A tryptophan, the only one in the target sequence, lay at the binding site studied here, among loops that also offered aromatic, aliphatic and charged side chains. The target was TsaE, a tRNA threonylcarbamoyladenosine biosynthesis protein from Gammaproteobacteria, and the binder was an 86-residue miniprotein. All structures and outcomes were model predictions, and none was checked by experiment.

Target sequence: MLEKEIFGEEAMELFGEKLAASLKSGGVVYLDGNLGMGKTTLVRGMLRGLGYNGPVKSPTYTIVEPYELAGIEAFHFDLYRISDAEELEYMGIRDYFKEGALCLIEWAEMGEGVLPKPDLIVHLDLVRHGRSISIEPKTDYGVEAVNKITQRLAS

Starting binder: EKESLEEIKKKLEKLKKEAKKVLKIKEEKKFRKAALKVMEKAEEIIEKVLKEEDIFDKVSGLLEEIKEYAEKLKARIVELLKEKKQ

Computed backbone of the complex, before any changes:
Amino acid sequence: MLEKEIFGEEAMELFGEKLAASLKSGGVVYLDGNLGMGKTTLVRGMLRGLGYNGPVKSPTYTIVEPYELAGIEAFHFDLYRISDAEELEYMGIRDYFKEGALCLIEWAEMGEGVLPKPDLIVHLDLVRHGRSISIEPKTDYGVEAVNKITQRLAS
Amino acid sequence: EKESLEEIKKKLEKLKKEAKKVLKIKEEKKFRKAALKVMEKAEEIIEKVLKEEDIFDKVSGLLEEIKEYAEKLKARIVELLKEKKQ
Repeated sequence: MLEKEIFGEEAMELFGEKLAASLKSGGVVYLDGNLGMGKTTLVRGMLRGLGYNGPVKSPTYTIVEPYELAGIEAFHFDLYRISDAEELEYMGIRDYFKEGALCLIEWAEMGEGVLPKPDLIVHLDLVRHGRSISIEPKTDYGVEAVNKITQRLAS
Repeated sequence: EKESLEEIKKKLEKLKKEAKKVLKIKEEKKFRKAALKVMEKAEEIIEKVLKEEDIFDKVSGLLEEIKEYAEKLKARIVELLKEKKQ
């Protein structure tokens, strides 16, 4: 478990860059946070860390936005509009969870029963001095990623 | 970022009132559409507020109220999903 308080868009993006550096082998990340808590800002930072410098918005209407980057595929999901997790199977969502792909999932609750187990759950909250981030590892790979980002933050 | 503190406060108060109205919507499809709009507006305003520490401090009470409504909106969306799963 890693916990940190962050203020401002730039600090959140920088944290995302460091988190992505700890996930260079891919992985499944659930983004758990309420509106305005920085999920998309964090994703923007992560994608920037993987070499993407364009605009990033939550794909609420398109459900998934693919990013083909140097050495890695990343997929940003927003499952808000899913009202039946079975819809995800008809969309072929399982094809996105291939080895080496980084999957960043907003509103993962809507895909319960269909989504793979996450490597990390990132919890975002609004607190007195900005936003808090806590990273909960769920797999051995997730523990390794938390250890790597903890070391990166200490340097 | 060029918005005055007073303009931001008005937007936050309006957003709070909209969230209250949305929580009263009974029909699921109408609720989900209205909740999405409120959440999108809230995200835009909160990101602007988080660019300036002095503005954030001055509206922190309103932000806490909006966070509480956002939690209620999310809880109801998840509840509606669980009701469909039997």

The binder met the target with its second and third helices, which stretched from target Tyr80 and Trp107, past Leu35 and Gly36, to Phe7 and Leu126. Each mutant was made from, and compared with, the best design so far, called the incumbent.

## Mutant 1: positions 67, 70 and 77

The variant p.Lys67Gln + p.Ala70His + p.Ile77Tyr brought a large loss of predicted affinity. On helix 3, Lys67 had formed a salt bridge with target Asp125 and a hydrogen bond to the Leu126 backbone. Ala70 had rested on target Leu35, and Ile77 on target Tyr80, Trp107 and Met110. The mutant could not be placed reliably. Lost charge or added bulk may have been responsible, but the edits could not be separated.

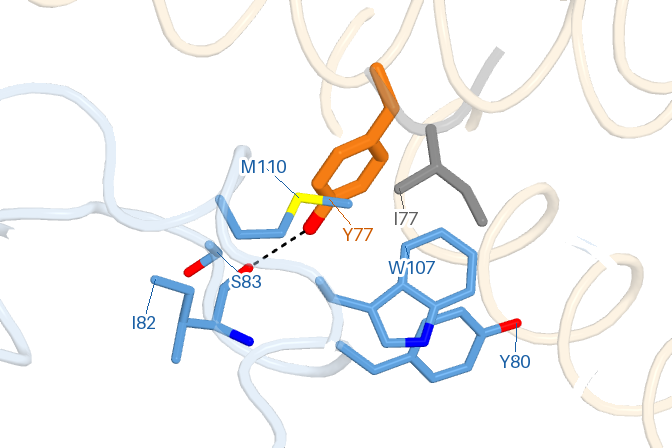
The p.Ile77Tyr edit near target Tyr80, Trp107 and Met110, with the old side chain gray, the new one orange and target residues blue. These views use one predicted model apiece and draw its polar contacts as dashes; the text counts only contacts that most of the models share.

## Mutant 2: positions 52, 53 and 71

It seemed that p.Glu52Ile + p.Glu53Met + p.Glu71His left modelled affinity far lower. Glu53, on helix 3, had leaned on target Phe7, which the loop residue Glu52 only grazed, while Glu71 had just reached target Asn34. No dependable binding arrangement emerged, and these modest original contacts did not explain so large a fall.

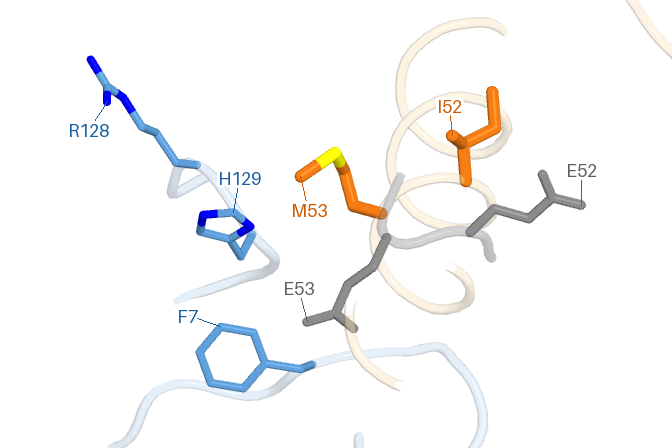
The p.Glu53Met and p.Glu52Ile edits near target Phe7, Arg128 and His129.

## Mutant 3: position 43

With p.Glu43Tyr, the prediction was a large regression from the incumbent. The helix 2 glutamate had lain against target Gly36, whereas tyrosine met target Asn34 and Leu35. Further away, binder Leu36 left target Thr60 and Tyr61, and the backbone of binder Arg32 lost its bond to target Tyr80. A bulky ring over this loop probably displaced the helix.

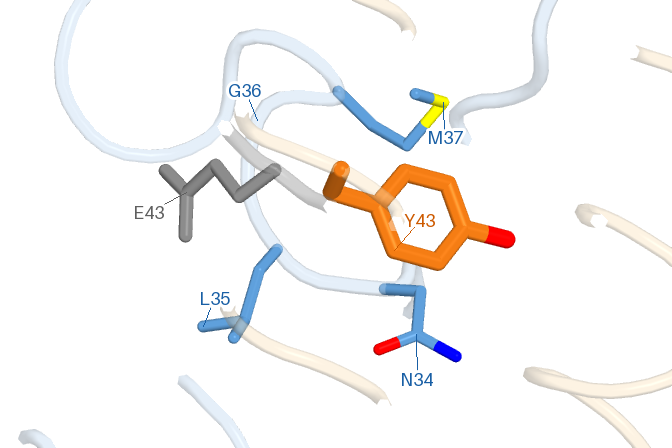
The p.Glu43Tyr edit near target Asn34, Leu35 and Gly36, with the old binder laid onto the new pose.

## Mutant 4: positions 71, 84 and 85

For p.Glu71Gly + p.Lys84Val + p.Lys85Phe, computed affinity was lower than the incumbent's. At the end of helix 3, Lys85 had hydrogen-bonded to the backbone of target Glu112, and Lys84 had brushed target Ser83. Neither hydrophobic replacement kept a lasting contact. Gly71, like the glutamate, scarcely met target Asn34, but glycine may also have loosened the helix.

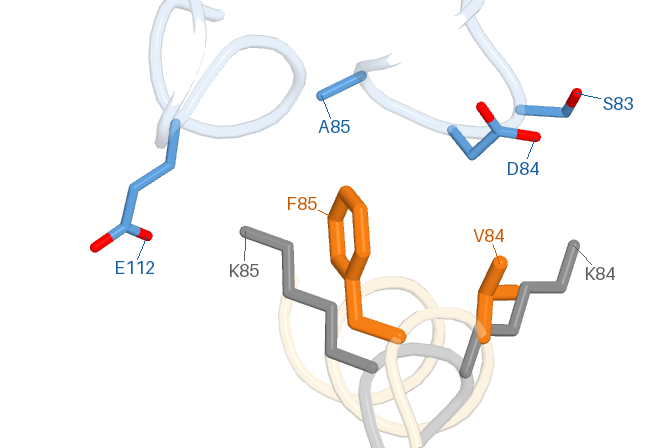
The p.Lys85Phe and p.Lys84Val edits near target Ser83, Ala85 and Glu112.

## Mutant 5: position 81

The p.Leu81Tyr variant was judged about neutral for predicted binding and was not retained. Late in helix 3, tyrosine kept leucine's contacts with target Ser83 and Met110 and added hydrogen bonds to the backbone of target Ala85 and Met110. The backbone of binder Leu36, meanwhile, lost its bond to target Tyr80. The new bonds may have done little more than replace bonds to water.

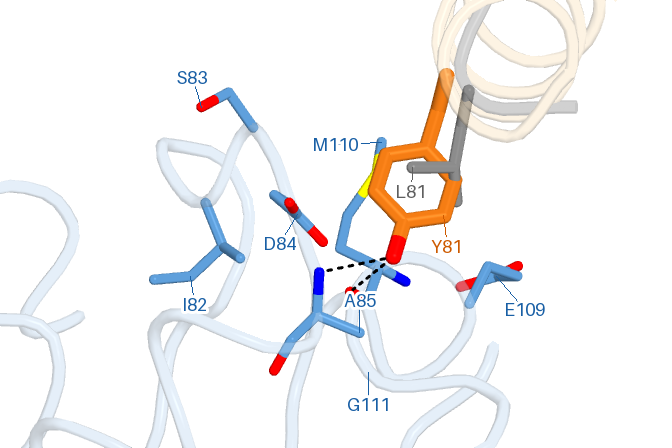
The p.Leu81Tyr edit near target Ser83, Ala85 and Met110.

## Mutant 6: position 50

Carrying p.Leu50Pro, the binder was predicted to attach less firmly. Leucine, near the end of helix 2, had nestled against target Phe7, Gly130 and Arg131, but proline held no consistent contact. Its short ring probably left this space unfilled and may have distorted the helix. New contacts from binder Glu53 to target His129 and binder Asp57 to target Arg128 did not compensate.

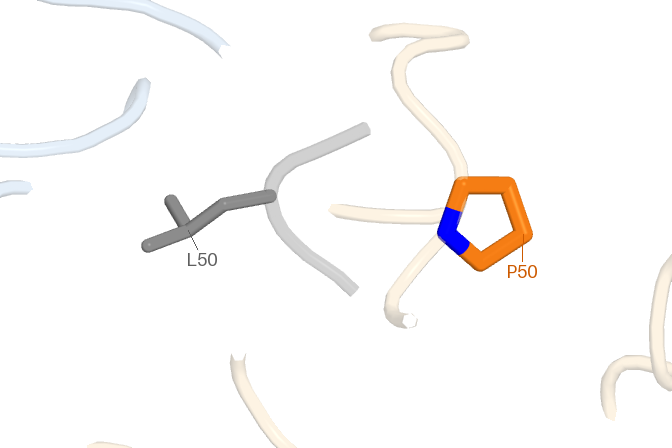
The p.Leu50Pro edit, with the old binder laid onto the new pose and no target residue close enough to be drawn.

## Mutant 7: position 36

The variant p.Leu36Ile gave a loss of predicted affinity. On helix 2, leucine had touched target Thr60, Tyr61 and Tyr80. Isoleucine no longer reached Tyr61, and the backbone hydrogen bond to Tyr80 disappeared. Since that bond had also gone in the neutral mutant 5, the likelier cause was shape, as isoleucine branches closer to the backbone.

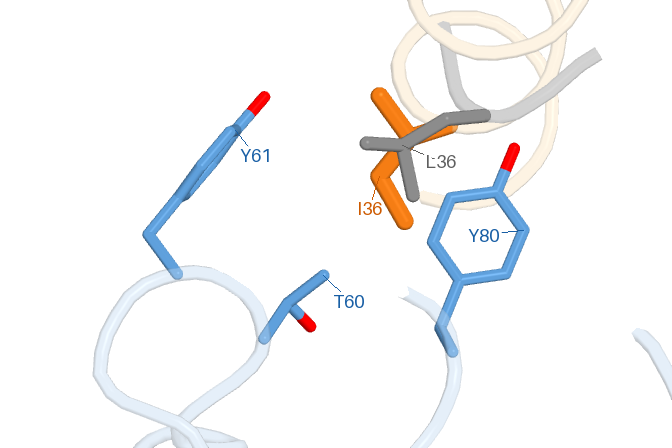
The p.Leu36Ile edit near target Thr60, Tyr61 and Tyr80.

## Mutant 8: positions 47, 63 and 85

It appeared that p.Glu47Leu + p.Leu63Val + p.Lys85Asn left computed affinity lower. Leucine could not reproduce the hydrogen bond from Glu47 to target Thr41 or its salt bridge with target Arg131. The shorter Val63 drew back from target Leu126, and Asn85 lacked lysine's bond to the target Glu112 backbone. All three sites lost contact, so none could be singled out.

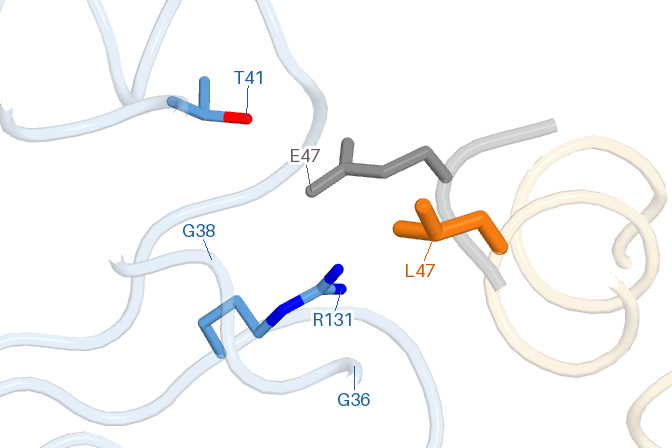
The p.Glu47Leu edit near target Gly36, Thr41 and Arg131.

## Mutant 9: position 53

With p.Glu53Ile, the prediction was little change from the incumbent, which stayed in place. The side chain, early in helix 3, moved from target Phe7 to target His129. Binder Leu50 also reached His129, and binder Asp57 paired with target Arg128. The exchange appeared even, suggesting that glutamate was not essential here.

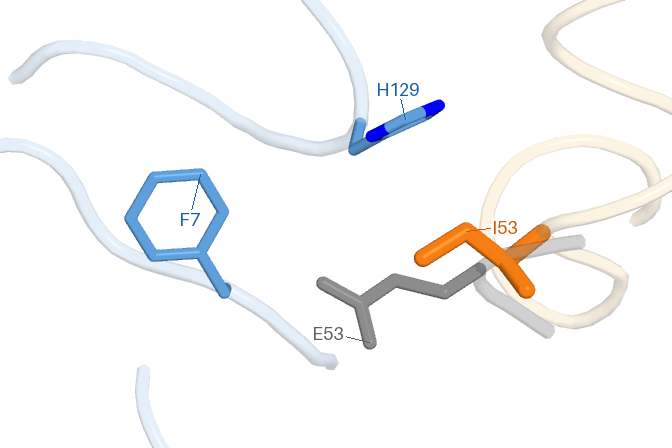
The p.Glu53Ile edit near target Phe7 and His129.

## Mutant 10: position 50

For p.Leu50Phe, modelled affinity was higher than the incumbent's, and the edit was carried forward. Phenylalanine kept leucine's contacts with target Phe7, Gly130 and Arg131 and extended to target Leu126, against which binder Lys67 now also lay. The broad ring probably filled this hollow more completely, outweighing some lost packing between binder Glu43 and target Gly36.

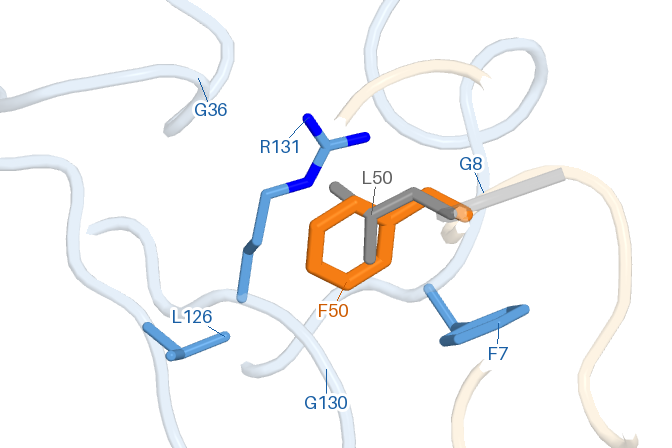
The p.Leu50Phe edit near target Phe7, Leu126, Gly130 and Arg131.

## Mutant 11: positions 43, 51 and 63

The p.Glu43Asn + p.Lys51Tyr + p.Leu63Arg variant was judged detrimental to predicted binding. Asn43 kept the hydrogen bond that glutamate made to the target Gly36 backbone in the incumbent, and added contact with target Leu35. Tyr51 bonded to target Glu9, which lysine had hardly reached. Arg63 traded packing on target Leu126 for backbone bonds to target Val127 and Arg128, and binder Phe56 left Arg128. The polar gains may not have repaid the lost packing.

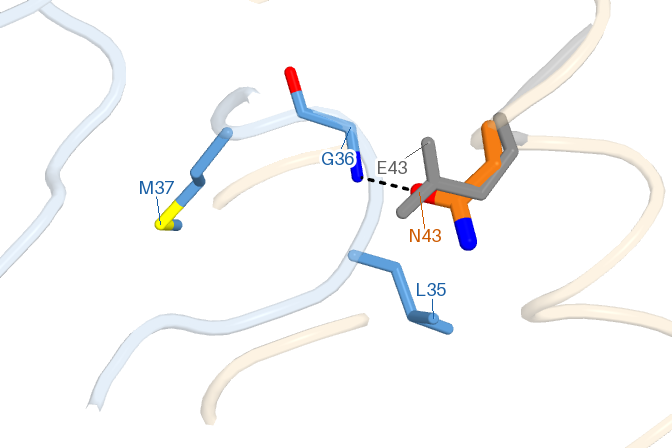
The p.Glu43Asn edit near target Leu35, Gly36 and Met37.

## Mutant 12: position 50

Carrying p.Phe50Val, the binder was expected to attach less firmly. Valine touched only target Arg131, giving up Phe7, Leu126 and Gly130, and binder Lys67 no longer packed against target Leu126. Together with the proline, leucine and phenylalanine results, this suggested that the hollow rewarded a large hydrophobic side chain.

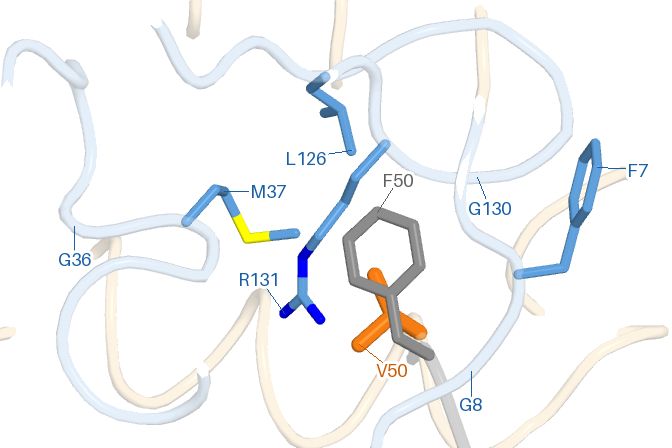
The p.Phe50Val edit near target Phe7, Leu126, Gly130 and Arg131.

## Mutant 13: position 77

The variant p.Ile77Phe produced a loss of predicted affinity. The ring kept isoleucine's contacts with target Tyr80 and Met110 but not with Trp107, and binder Arg32 lost its hydrogen bonds with Tyr80 while shifting toward target Ser83. This part of helix 3 apparently had little room for an aromatic group, which was consistent with the tyrosine in mutant 1.

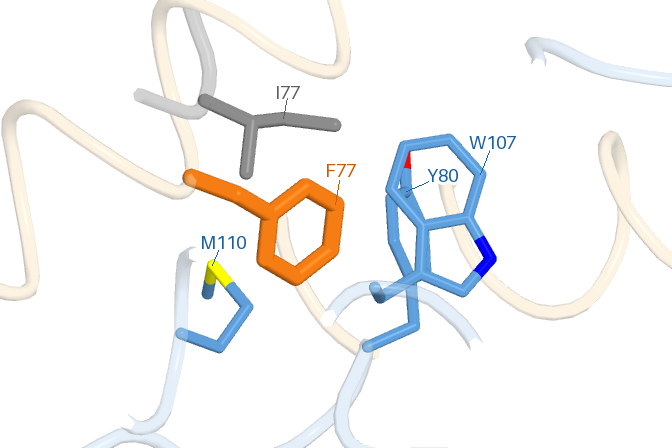
The p.Ile77Phe edit near target Tyr80, Trp107 and Met110.

## Mutant 14: position 74

It seemed that p.Lys74Tyr left computed affinity far lower. From helix 3, lysine had lain along target Trp107 and formed salt bridges with target Asp32 and Glu109. Tyrosine touched Trp107, Glu109 and Met110, but offered no charge to the acidic pair. Binder Arg32 also lost its bonds with target Tyr80. The lysine had probably anchored the helix, with its hydrocarbon stem against the tryptophan and its amine between the carboxylates.

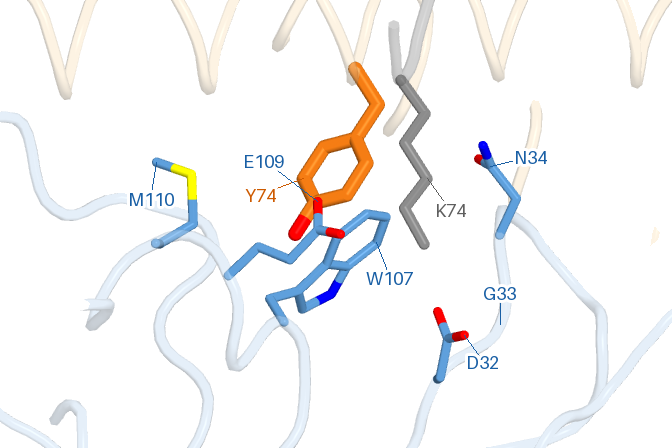
The p.Lys74Tyr edit near target Asp32, Trp107 and Glu109.

## Mutant 15: position 35

With p.Ala35Phe, the prediction was an improvement on the incumbent, and the edit was kept alongside Phe50. Alanine, on helix 2, had only skimmed target Tyr80. Phenylalanine settled against target Leu35, Tyr80 and Trp107 at no cost to other contacts. It probably filled vacant space in the same hydrophobic cluster where a ring at binder position 77 had fared poorly.

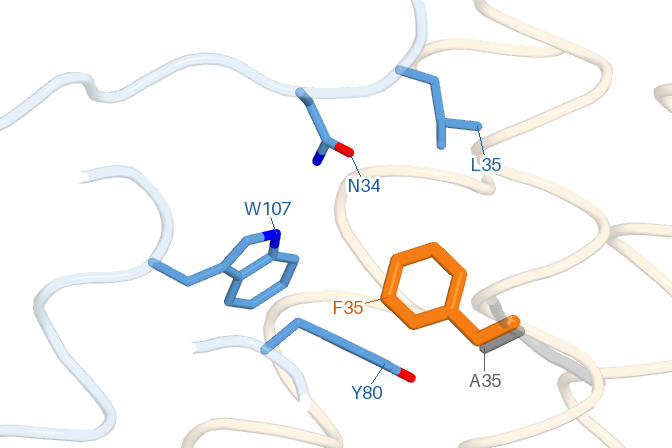
The p.Ala35Phe edit near target Leu35, Tyr80 and Trp107.

## Mutant 16: positions 32, 50 and 70

For p.Arg32Leu + p.Phe50Tyr + p.Ala70Ser, predicted affinity was far below the incumbent's. Arg32 had hydrogen-bonded with target Tyr80 and Ile82, whereas leucine made no stable contact. Tyr50 kept the same neighbours as phenylalanine, and Ser70 stayed against target Leu35 while bonding to its backbone and to target Asn34. Binder Met39 and Ile77 both left target Tyr80. Removal of the arginine was a plausible cause, although no mutant isolated it.

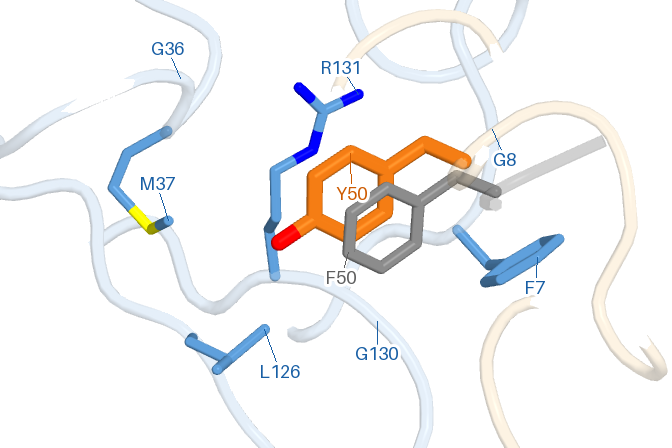
The p.Phe50Tyr edit near target Phe7, Leu126, Gly130 and Arg131.

## Mutant 17: positions 46, 57 and 71

The p.Ile46Met + p.Asp57Tyr + p.Glu71Lys variant was judged beneficial for predicted binding, and all three edits were carried forward. Met46 lay on target Gly36 as isoleucine had, and Lys71 remained at the fringe of target Asn34. On helix 3, where Asp57 had lacked a regular partner, tyrosine both packed against and hydrogen-bonded to target His129. This was the clearest new interaction, but the credit could not be divided. The gain came despite binder Glu47 losing its bonds to target Thr41 and Arg131.

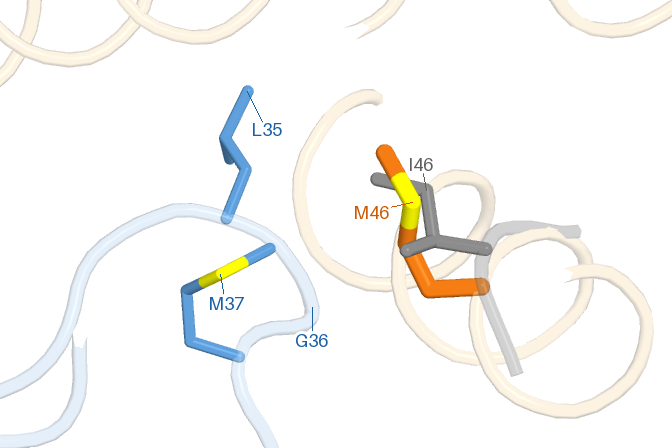
The p.Ile46Met edit near target Leu35, Gly36 and Met37.

## Mutant 18: positions 39, 42 and 64

Carrying p.Met39Leu + p.Ala42His + p.Glu64Arg, the binder was predicted to attach less firmly. Leu39 preserved methionine's contacts with target Leu35, Tyr80 and Trp107. His42 added a bond to the backbone of target Leu35, where alanine had simply rested, and reached target Gly36. Arg64 loosened glutamate's contact with target Leu126. Binder Val38 left target Leu35 and binder Phe50 left target Met37 and Leu126, perhaps because histidine wedged helix 2 outward.

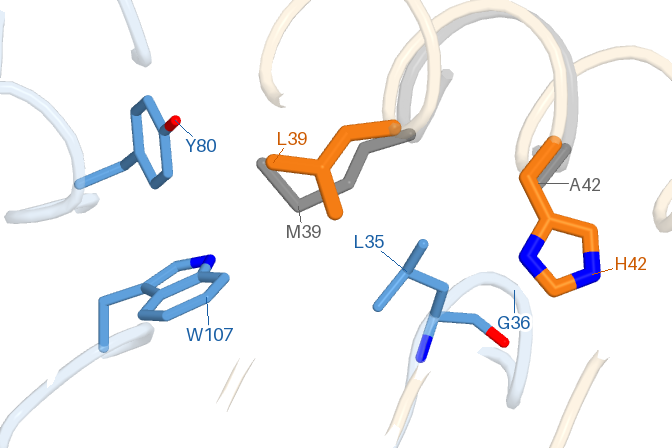
The p.Met39Leu and p.Ala42His edits near target Leu35, Gly36, Tyr80 and Trp107.

## What the target asked of a binder

The best design overall was mutant 17, which differed from the start by p.Ala35Phe + p.Ile46Met + p.Leu50Phe + p.Asp57Tyr + p.Glu71Lys. It was predicted to bind far better than the starting design, with a confidently modelled interface.

Final binder: EKESLEEIKKKLEKLKKEAKKVLKIKEEKKFRKAFLKVMEKAEEIMEKVFKEEDIFYKVSGLLEEIKEYAKKLKARIVELLKEKKQ

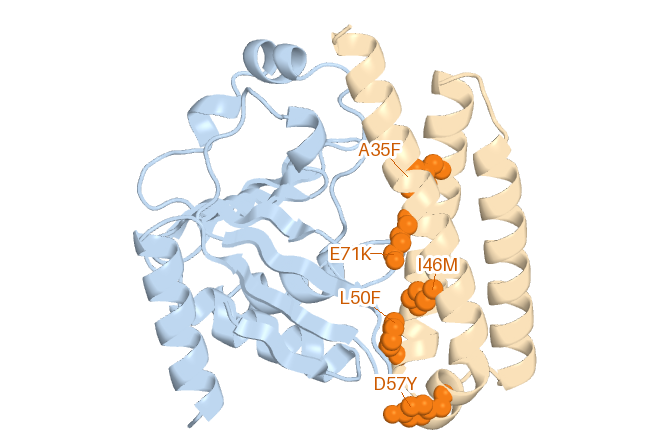
The whole final complex, with the target pale blue, the binder pale orange and the side chains that differ from the start as orange spheres.

The predictions favored close filling of two hydrophobic regions. Around target Leu35, Tyr80 and Trp107, they preferred phenylalanine to alanine at binder position 35 and isoleucine to phenylalanine at 77, with Met39 alongside and binder Leu36 reaching target Tyr61. Around target Phe7 and Leu126, they favored phenylalanine at binder position 50, supported by Phe56 and Leu63. Tyrosine at binder position 57, against target His129, belonged to a favorable set but was never tried alone.

Among polar residues, the predictions most clearly favored binder Lys74, facing target Asp32 and Glu109. Binder Lys67, paired with target Asp125, and binder Arg32, bonded to the target's Tyr80 loop, also seemed worth keeping, although both were changed only in combination.

The predictions disfavored small residues at binder position 50, isoleucine at 36, and the aromatic rings tried at 43, 74 and 77. Less certainly, they argued against enlarging binder Ala42 and Ala70 beside target Leu35. Extra hydrogen bonds were no guarantee of progress, and added bulk was favored mainly where it appeared to fill empty space without disturbing its neighbours.